A binder for this site on the DUF1642 domain containing protein faced a mixed chemical problem. The largely helical surface offered aromatic and aliphatic side chains to bury, but these lay among acidic, basic and other polar groups, which are costly to take out of water unless they are given a partner.

The target sequence was: MKKITKEYVKGTKSYKQLTGEVSPTVPGCVAKWFEENKTDLEVSIWRYIYNFDAHEEEPTDFYNFMNSYDNKPVETLIMMQCGYYIEKEVE

The starting design, an 83-residue helical minibinder, was: ESELIRKLAEGIGAGSLKILVKIGVEDPKLYEEAKKAMKEALISRLKEKLPPENWEFAEKDVNKIFDLLDEQVEELRKKKAAQ

In silico complex, binder last:
């Protein structure tokens, strides 16, 4: 039986921080990308789309996140600036 | 066209935004209609989830992303016209 835990990360904005059900919960690959790109997030999102063909040729777990409409990736990344949870798998 | 715009606005990710850029090169009027619908849907969904204190930054981020797409589309239009 797999066990899932969550680690909360405070946001980078001075606006009201989100917690609980309204705050995004994301896998580690998304959290890693966000932390590497959060300083200029909107430009980084645009750059990812600009280079989409290259990412499609070498699909990563982050590519699958960004390519899945069900993940609502653009709004999720924007919301992570107000705090988010990292999903941790414990076996 | 109306169904395409609805589908693009329902889920905004890398694939749908790439499609929007392609539309921008081929059909500028449709681009403006689709962009408006997608931007409005994204902002609306963010406002449903964010407290009002956070709305201004969220709108700014969304607007900047689409402004960058406008610049990309304009660059591609110029390259196509130069061929």
């Amino acid at each position: 039986m797999k066990k899932i835990t969550k680690e909360y990360v405070k946001g980078t904005k001075s606006y009201k921080q989100l917690t609980g059900e309204v705050s995004p919960t994301v896998p580690g690959c998304v959290a890693k990308w966000f932390e590497e790109n959060k300083t200029d997030l909107e430009v980084s999102i645009w750059r990812y789309i600009y280079n989409f063909d290259a990412h499609e040729e070498e699909p990563t777990d982050f590519y699958n996140f960004m390519n899945s409409y069900d993940n609502k990736p653009v709004e999720t990344l924007i919301m992570m600036q107000c705090g988010y949870y990292i999903e941790k798998e414990v076996e | 066209e109306s169904e395409l715009i609805r589908k693009l606005a329902e889920g905004i990710g890398a694939g749908s935004l790439k499609i929007l850029v392609k539309i921008g090169v081929e059909d500028p009027k449709l681009y403006e209609e689709a962009k408006k619908a997608m931007k409005e849907a994204l902002i609306s969904r963010l406002k449903e989830k964010l407290p009002p204190e956070n709305w201004e930054f969220a709108e700014k981020d969304v607007n900047k992303i689409f402004d960058l797409l406008d610049e990309q589309v304009e660059e591609l239009r110029k390259k196509k016209a130069a061929q």

All structures and effects on binding described here came from computation, and none was measured.

In the starting model, the binder's second helix set Ala14, Leu17 and Lys18 against a target patch formed by Ile49, Phe52, Asp53 and Met66. Its third helix covered the target's Glu75, Ile78 and Met79, while its long fourth helix ran from the target's Tyr15 and Lys16, past Glu42, to Trp46 and Tyr50. Each candidate was made from the running best, which at the outset was this design.

The first candidate, L17A, was predicted to impair binding. Leu17, in the binder's second helix, had rested against the target's Ile49, and alanine still reached that residue. Farther away, the binder's Gln72 moved its hydrogen bond from the target's Trp46 to Tyr50. A methyl group buries much less surface than a leucine side chain, so thinner hydrophobic packing was the likely cost. Leucine stayed.

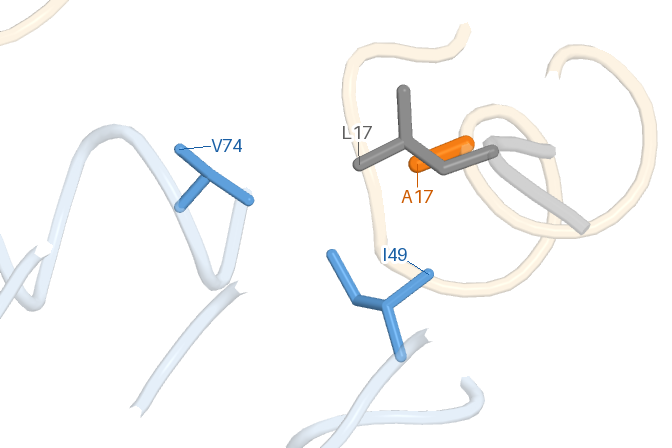
The L17A mutation, with the old side chain in gray, the new one in orange, and the target's Ile49 and Val74 in blue. The close-ups each come from a single predicted structure, whose polar contacts are dashed; the discussion ignores those that don't recur across predictions.

A14G+F57D was predicted to be severely damaging. The binder's Ala14 had nestled against the target's Phe52 and Met66, with a main-chain hydrogen bond to the latter, while Phe57 in the fourth helix had covered the target's Tyr15, Gln81 and Cys82. The candidate could not be placed reliably on the target, leaving no new contacts to interpret. Glycine may have loosened the second helix, and aspartate may have been costly to bury where a ring had been, but their effects could not be separated.

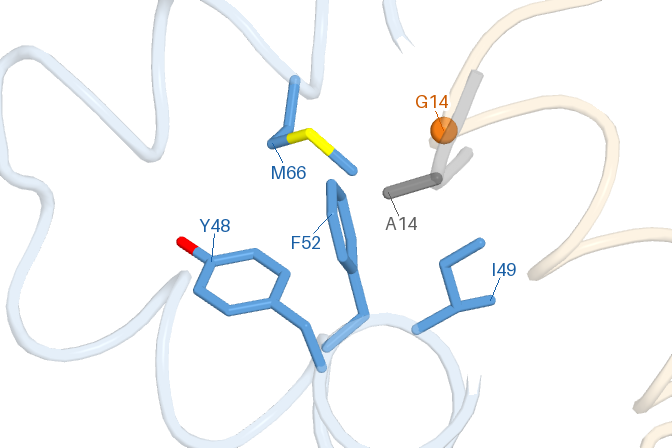
The A14G mutation beside the target's Tyr48, Ile49, Phe52 and Met66.

D61N was predicted to improve binding. In the binder's fourth helix, Asp61 had touched the target's Ile78 and hydrogen-bonded to Gln81, but its carboxylate lay close to that of the target's Glu42. Asparagine preserved the Ile78 and Gln81 contacts and now both leaned on Glu42 and hydrogen-bonded to it. The binder's Phe57 also came into contact with Ile78. An amide is nearly the same size as a carboxylate but is neutral and can donate a hydrogen bond, so the mutation probably turned a repulsion into an attraction with little steric disturbance. This candidate became the running best.

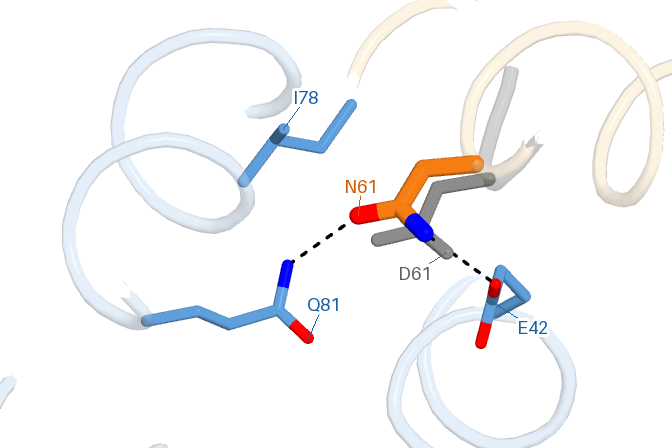
The D61N mutation among the target's Glu42, Ile78 and Gln81.

For K49W+K64Y, the prediction was a large impairment of binding. The binder's Lys49, in the third helix, had lain against the target's Met79, and its Lys64, in the fourth, against the target's Glu42. Neither aromatic replacement found a consistent partner. The binder shifted on the target, its Asn61 lost the hydrogen bond to Glu42, and its Ile65 and Leu69 parted from the target's Ile45 and Trp46, respectively. One or both rings may have been too bulky for places that suited a flexible chain, and both lysines were retained.

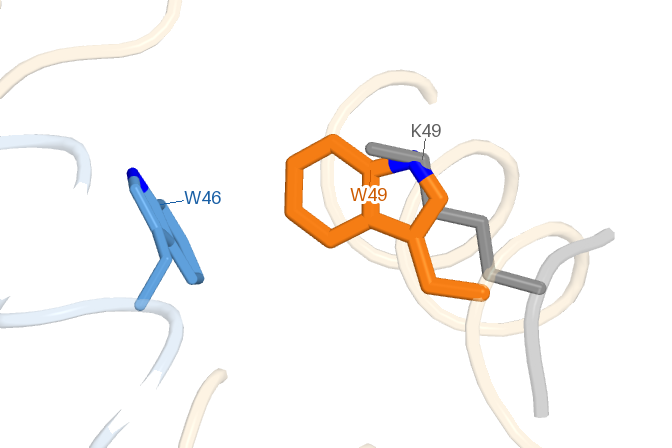
The K49W mutation, with the old binder superimposed on the new pose and the target's Trp46 drawn.

L46M+L68S was predicted to impair binding greatly. Leu46 in the binder's third helix had fitted among the target's Glu75, Ile78 and Met79, and methionine no longer engaged Met79. In the fourth helix, Leu68 had packed against the target's Val43 and Trp46, whereas serine only grazed Glu42 and Val43. Some distant packing also disappeared, including that of the binder's Lys18 on the target's Phe52. Poorer hydrophobic coverage was a plausible cause, although the share of each mutation remained unknown. Neither was kept.

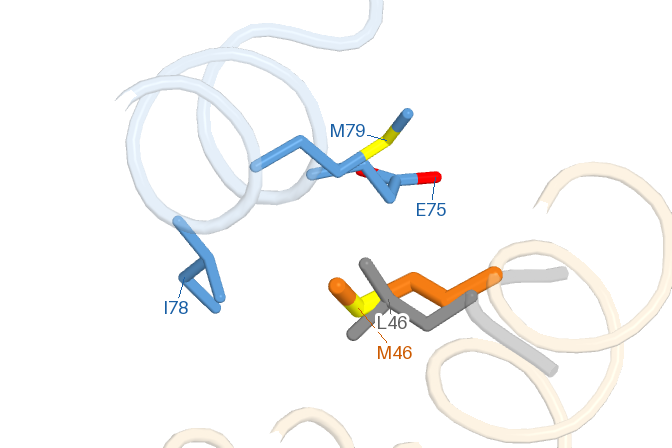
The L46M mutation with the target's Glu75, Ile78 and Met79.

The single mutation L17K was predicted to be highly damaging. Where the binder's Leu17 had met the target's Ile49, there was now a charged side chain, and no dependable bound arrangement emerged. Together with the milder loss from alanine, this suggested that the position needed nonpolar bulk, and that burying a charge there cost more than shortening the side chain.

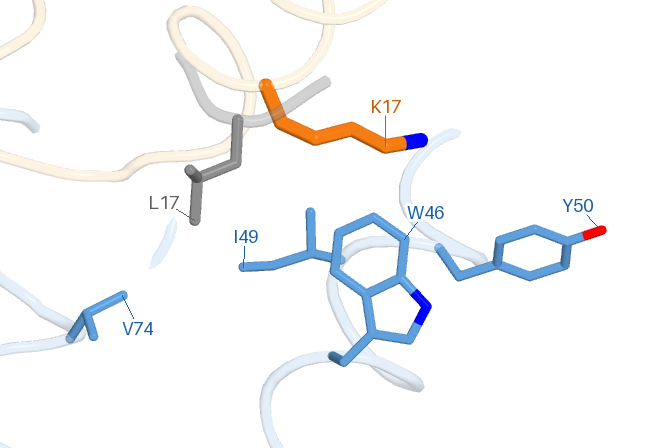
The L17K mutation near the target's Trp46, Ile49, Tyr50 and Val74.

E53I was predicted to be tolerated, leaving binding about unchanged. Glu53, near the start of the binder's fourth helix, had lain alongside the target's Lys16, and isoleucine did the same, while the binder's Phe57 lost its contact with the target's Ile78. The aliphatic stem of a lysine can rest against either side chain, which may explain why the charge seemed to matter little here. With no clear gain, the D61N design remained the running best.

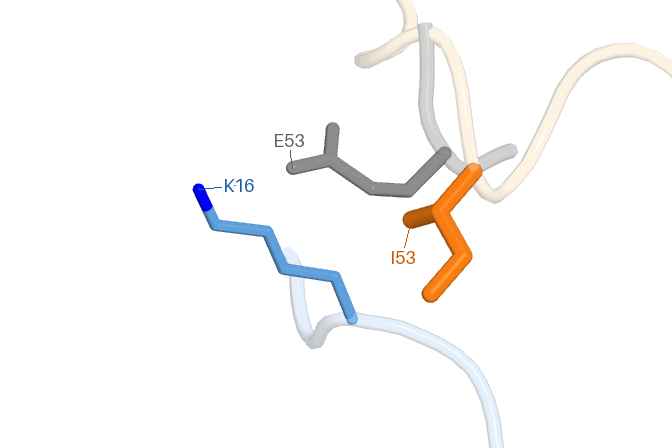
The E53I mutation next to the target's Lys16.

Combining E53L+I65R was predicted to impair binding severely. The binder's Glu53 had contacted the target's Lys16, and its Ile65, midway along the fourth helix, had sat against the target's Glu42 and Ile45. The modelled complex was too uncertain to show what either replacement did. Since position 53 had already accepted a similar hydrophobic residue, suspicion fell on the long, charged arginine in place of a compact isoleucine, though I65R was never tried alone. The pair was discarded.

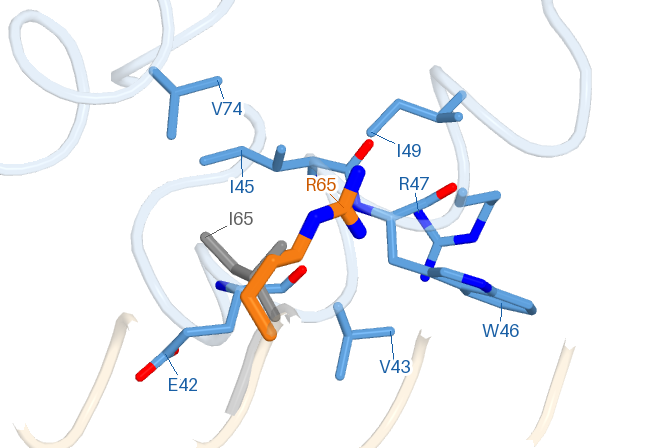
The I65R mutation, with the candidate overlaid on the earlier design's pose, among target residues including Glu42, Ile45, Trp46 and Val74.

K49I+L50V was predicted to be very damaging. Isoleucine at binder position 49 kept the lysine's contact with the target's Met79 and added one with Val22. In the adjoining binder loop, Leu50 had spanned the target's Leu18 and Met79, but the shorter valine reached only Leu18. The binder's Glu53 also gained a salt bridge to the target's Lys16. These mixed changes did not readily explain so large a loss; the weaker cover over Met79 may have contributed, as may the strain of adjacent beta-branched residues where a helix ends. The running best was unchanged.

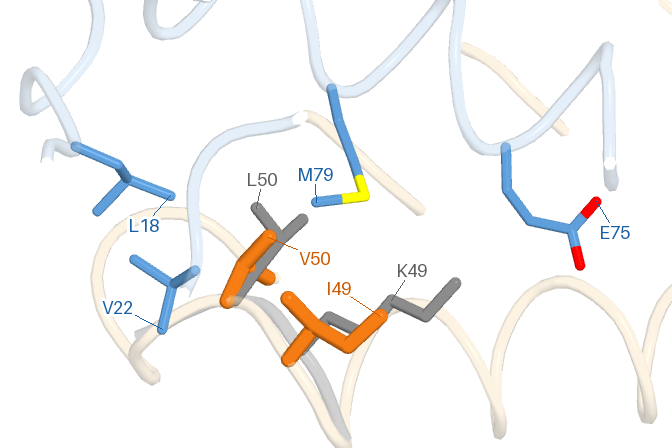
The K49I+L50V mutations with the target's Leu18, Val22, Glu75 and Met79.

With L68W, binding was predicted to be strongly impaired. Tryptophan in the binder's fourth helix touched the target's Val43 and Trp46, just as leucine had, so the contacts alone offered no explanation. Possibly the broad, rigid indole fitted poorly in a space that accommodated leucine. Leu68 was retained.

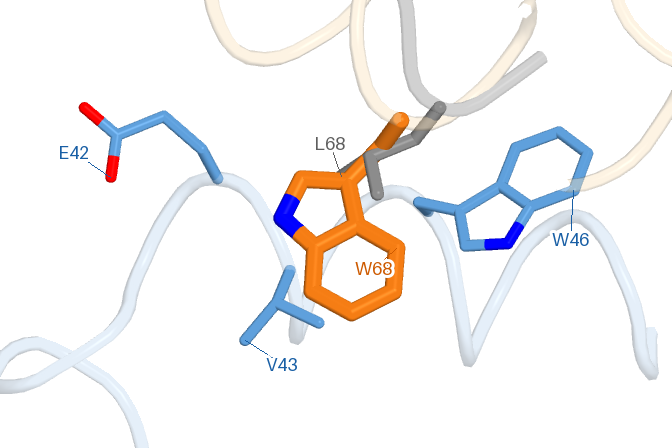
The L68W mutation facing the target's Glu42, Val43 and Trp46.

G15R+E56L was predicted to be advantageous. Gly15 in the binder's second helix had only brushed the target's Phe52 and Asn67. Arginine packed against both, formed a salt bridge with the target's Glu56, and hydrogen-bonded to its Tyr63 and Asn67. The binder's own residue 56, in the fourth helix, made no lasting contact as either glutamate or leucine. Elsewhere, the binder's Glu53 paired with the target's Lys16, and its Phe57 left the target's Ile78. Arginine seemed the likelier contributor, since its long stem and guanidinium group suit an aromatic surface bordered by an acid and hydrogen-bond acceptors, but the mutations were not tested separately. Both joined D61N in the running best.

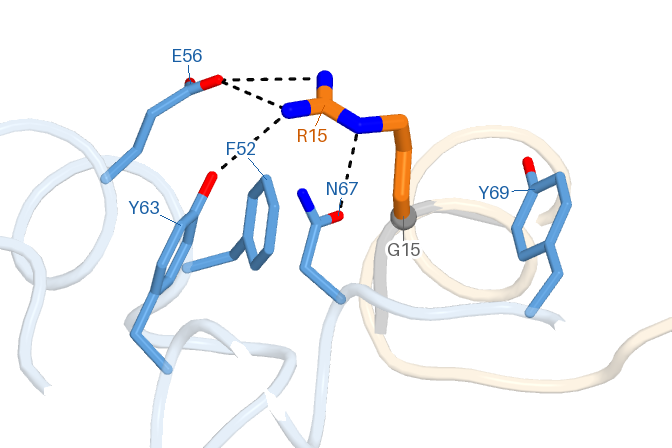
The G15R mutation among the target's Phe52, Glu56, Tyr63, Asn67 and Tyr69.

The candidate R15G+A58R was predicted to impair binding sharply. Restoring glycine at binder position 15 removed the salt bridge to the target's Glu56, the hydrogen bonds to Tyr63 and Asn67, and the packing on Phe52, leaving only glancing contact with Met66 and Asn67. In the binder's fourth helix, Arg58 pressed against the target's Ile78, which alanine had scarcely reached, and the binder's Lys49 gained a salt bridge to the target's Glu75. The result was consistent with an important role for Arg15, although a new charge beside Ile78 could have done harm of its own. Arg15 and Ala58 stayed.

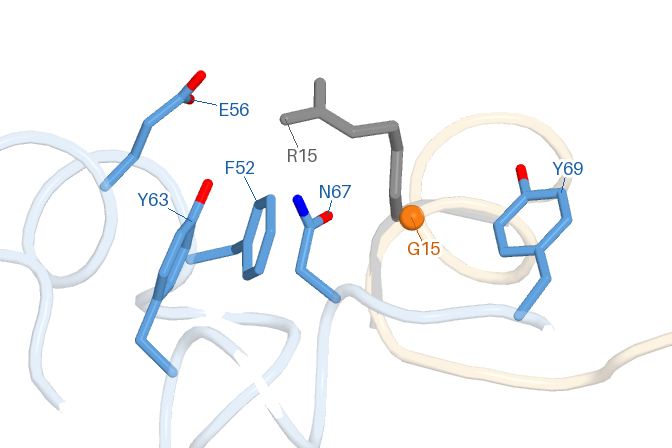
The R15G mutation with the target's Phe52, Glu56, Tyr63, Asn67 and Tyr69.

L68A was predicted to be damaging. Alanine still touched the target's Trp46 but fell short of Val43, whereas the binder's Leu68 had engaged both. With tryptophan also disfavored, and serine part of an unsuccessful pair, this position appeared to call for a medium-sized hydrophobic side chain, long enough to span the patch without crowding it.

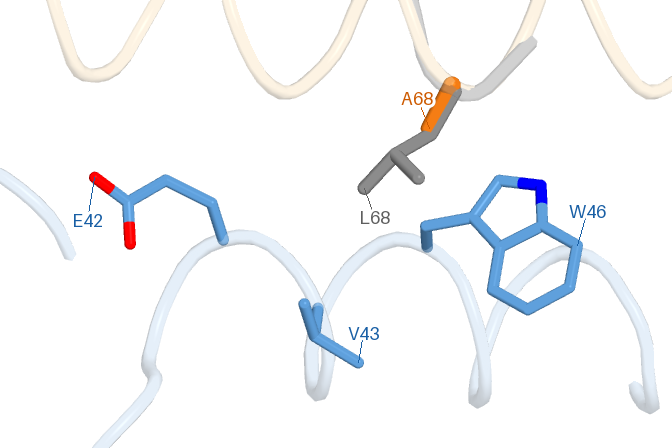
The L68A mutation beside the target's Glu42, Val43 and Trp46.

For L46R, a severe impairment of binding was predicted. The binder's Leu46 had been seated against the target's Glu75, Ile78 and Met79, and with arginine there the binder had no well-defined position on the target. Although Glu75 might have looked like a salt-bridge partner, leucine had probably been using its methylene groups as one wall of a nonpolar recess, a poor environment for a guanidinium group. Leucine was kept.

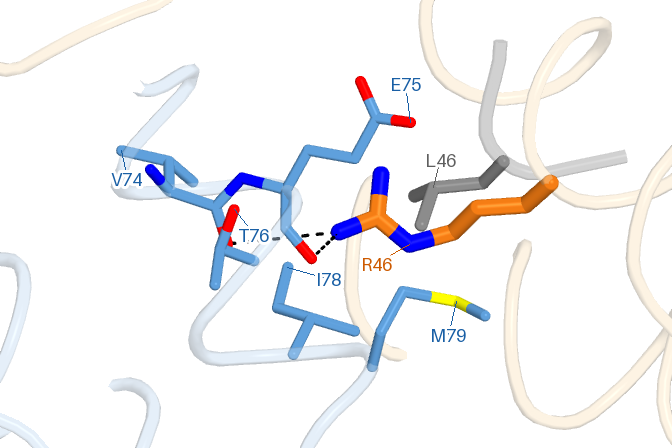
The L46R mutation near the target's Val74, Glu75, Thr76, Ile78 and Met79.

F57N+Q72L was predicted to improve binding. The binder's Phe57 had lain across the target's Tyr15, Gln81 and Cys82. Asparagine kept the packing on Tyr15, hydrogen-bonded to the backbone of the target's Ser14, and used its own backbone to bond to Tyr15. Farther along the fourth helix, Leu72 gave up the glutamine's hydrogen bond to the target's Trp46 but stayed against Tyr50. Meanwhile the binder's Leu68 gained a backbone hydrogen bond to Trp46 and a contact with the target's Glu42. A small amide may have matched the target's loop better than a ring, and leucine may have suited the tyrosine surface, but neither could be credited alone. Both were carried into the running best.

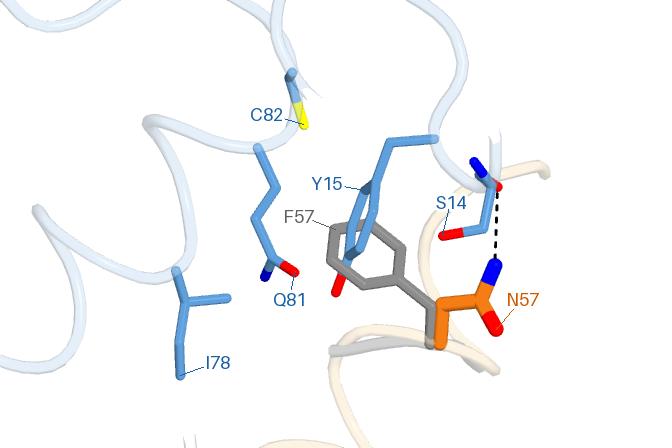
The F57N mutation with the target's Ser14, Tyr15, Ile78, Gln81 and Cys82.

K49F was predicted to impair binding. Phenylalanine lay against the target's Met79 as the binder's lysine had, but the neighboring Leu50 of the binder lost its own contact with Met79. The ring may therefore have displaced useful packing. Tryptophan and isoleucine at this position had also appeared in damaging pairs, so nothing supported making it more hydrophobic, and Lys49 remained.

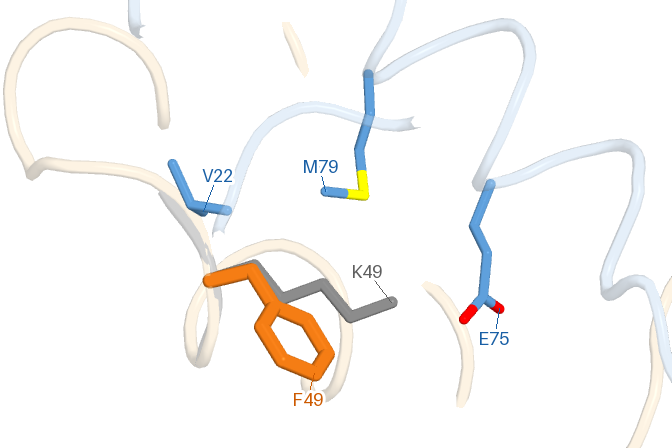
The K49F mutation alongside the target's Val22, Glu75 and Met79.

Exchanging amide for acid in N57D was predicted to be damaging. Aspartate still rested on the target's Tyr15, but the asparagine's hydrogen bonds to the Ser14 backbone and to Tyr15 were gone, as was the bond between the binder's Ala58 backbone and Tyr15. A charged aspartate side chain cannot donate to a backbone carbonyl and is harder to desolvate than asparagine, which probably accounted for the loss. Asn57 was retained.

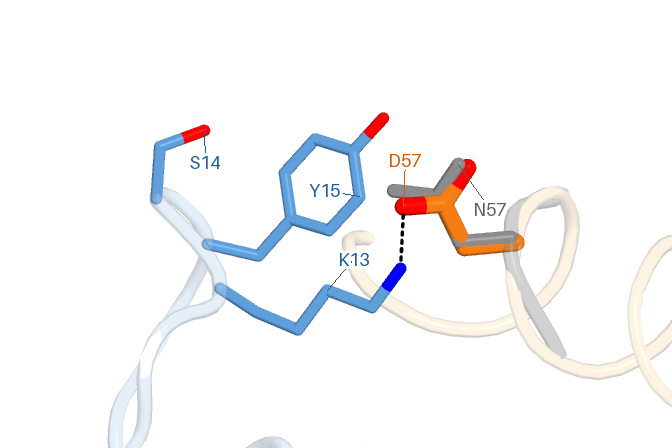
The N57D mutation next to the target's Lys13, Ser14 and Tyr15.

The best design overall carried G15R+E56L+F57N+D61N+Q72L. It was predicted to bind far better than the starting design, and its interface was modelled with confidence.

Its sequence was: ESELIRKLAEGIGARSLKILVKIGVEDPKLYEEAKKAMKEALISRLKEKLPPENWLNAEKNVNKIFDLLDELVEELRKKKAAQ

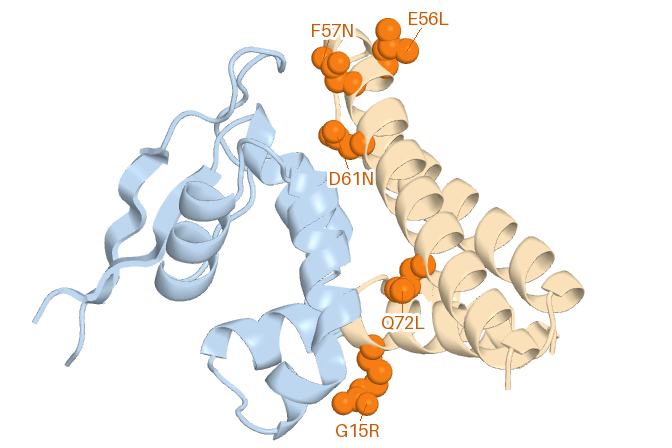
The whole final complex, with the target in pale blue, the binder in pale orange, and the side chains that differ from the starting design as orange spheres.

Taken together, the predictions favored a binder with an aliphatic framework of well-matched size: Leu17 on the target's Ile49, Leu46 among its Glu75, Ile78 and Met79, and Leu68 across its Val43 and Trp46. The binder's Ala14, Leu50 and Ile65 extended that packing, although they were changed only in pairs. Flexible lysine was preferred to phenylalanine at position 49, while position 53 accepted either glutamate or isoleucine.

Around this framework, the predictions favored hydrogen-bond donors. Neutral asparagine was preferred to aspartate both at binder position 61, beside the target's Glu42, and at position 57, beside its Ser14 and Tyr15. Arg15, reaching the target's Phe52, Glu56, Tyr63 and Asn67, and Leu72, lying on its Tyr50, also belonged to the favored design, though each arrived with another mutation. The changes to avoid, as modelled, were positive charge at binder positions 17 and 46, aspartate at 57 and 61, trimming the leucines at 17 and 68 to alanine, and aromatic bulk at 49 and 68.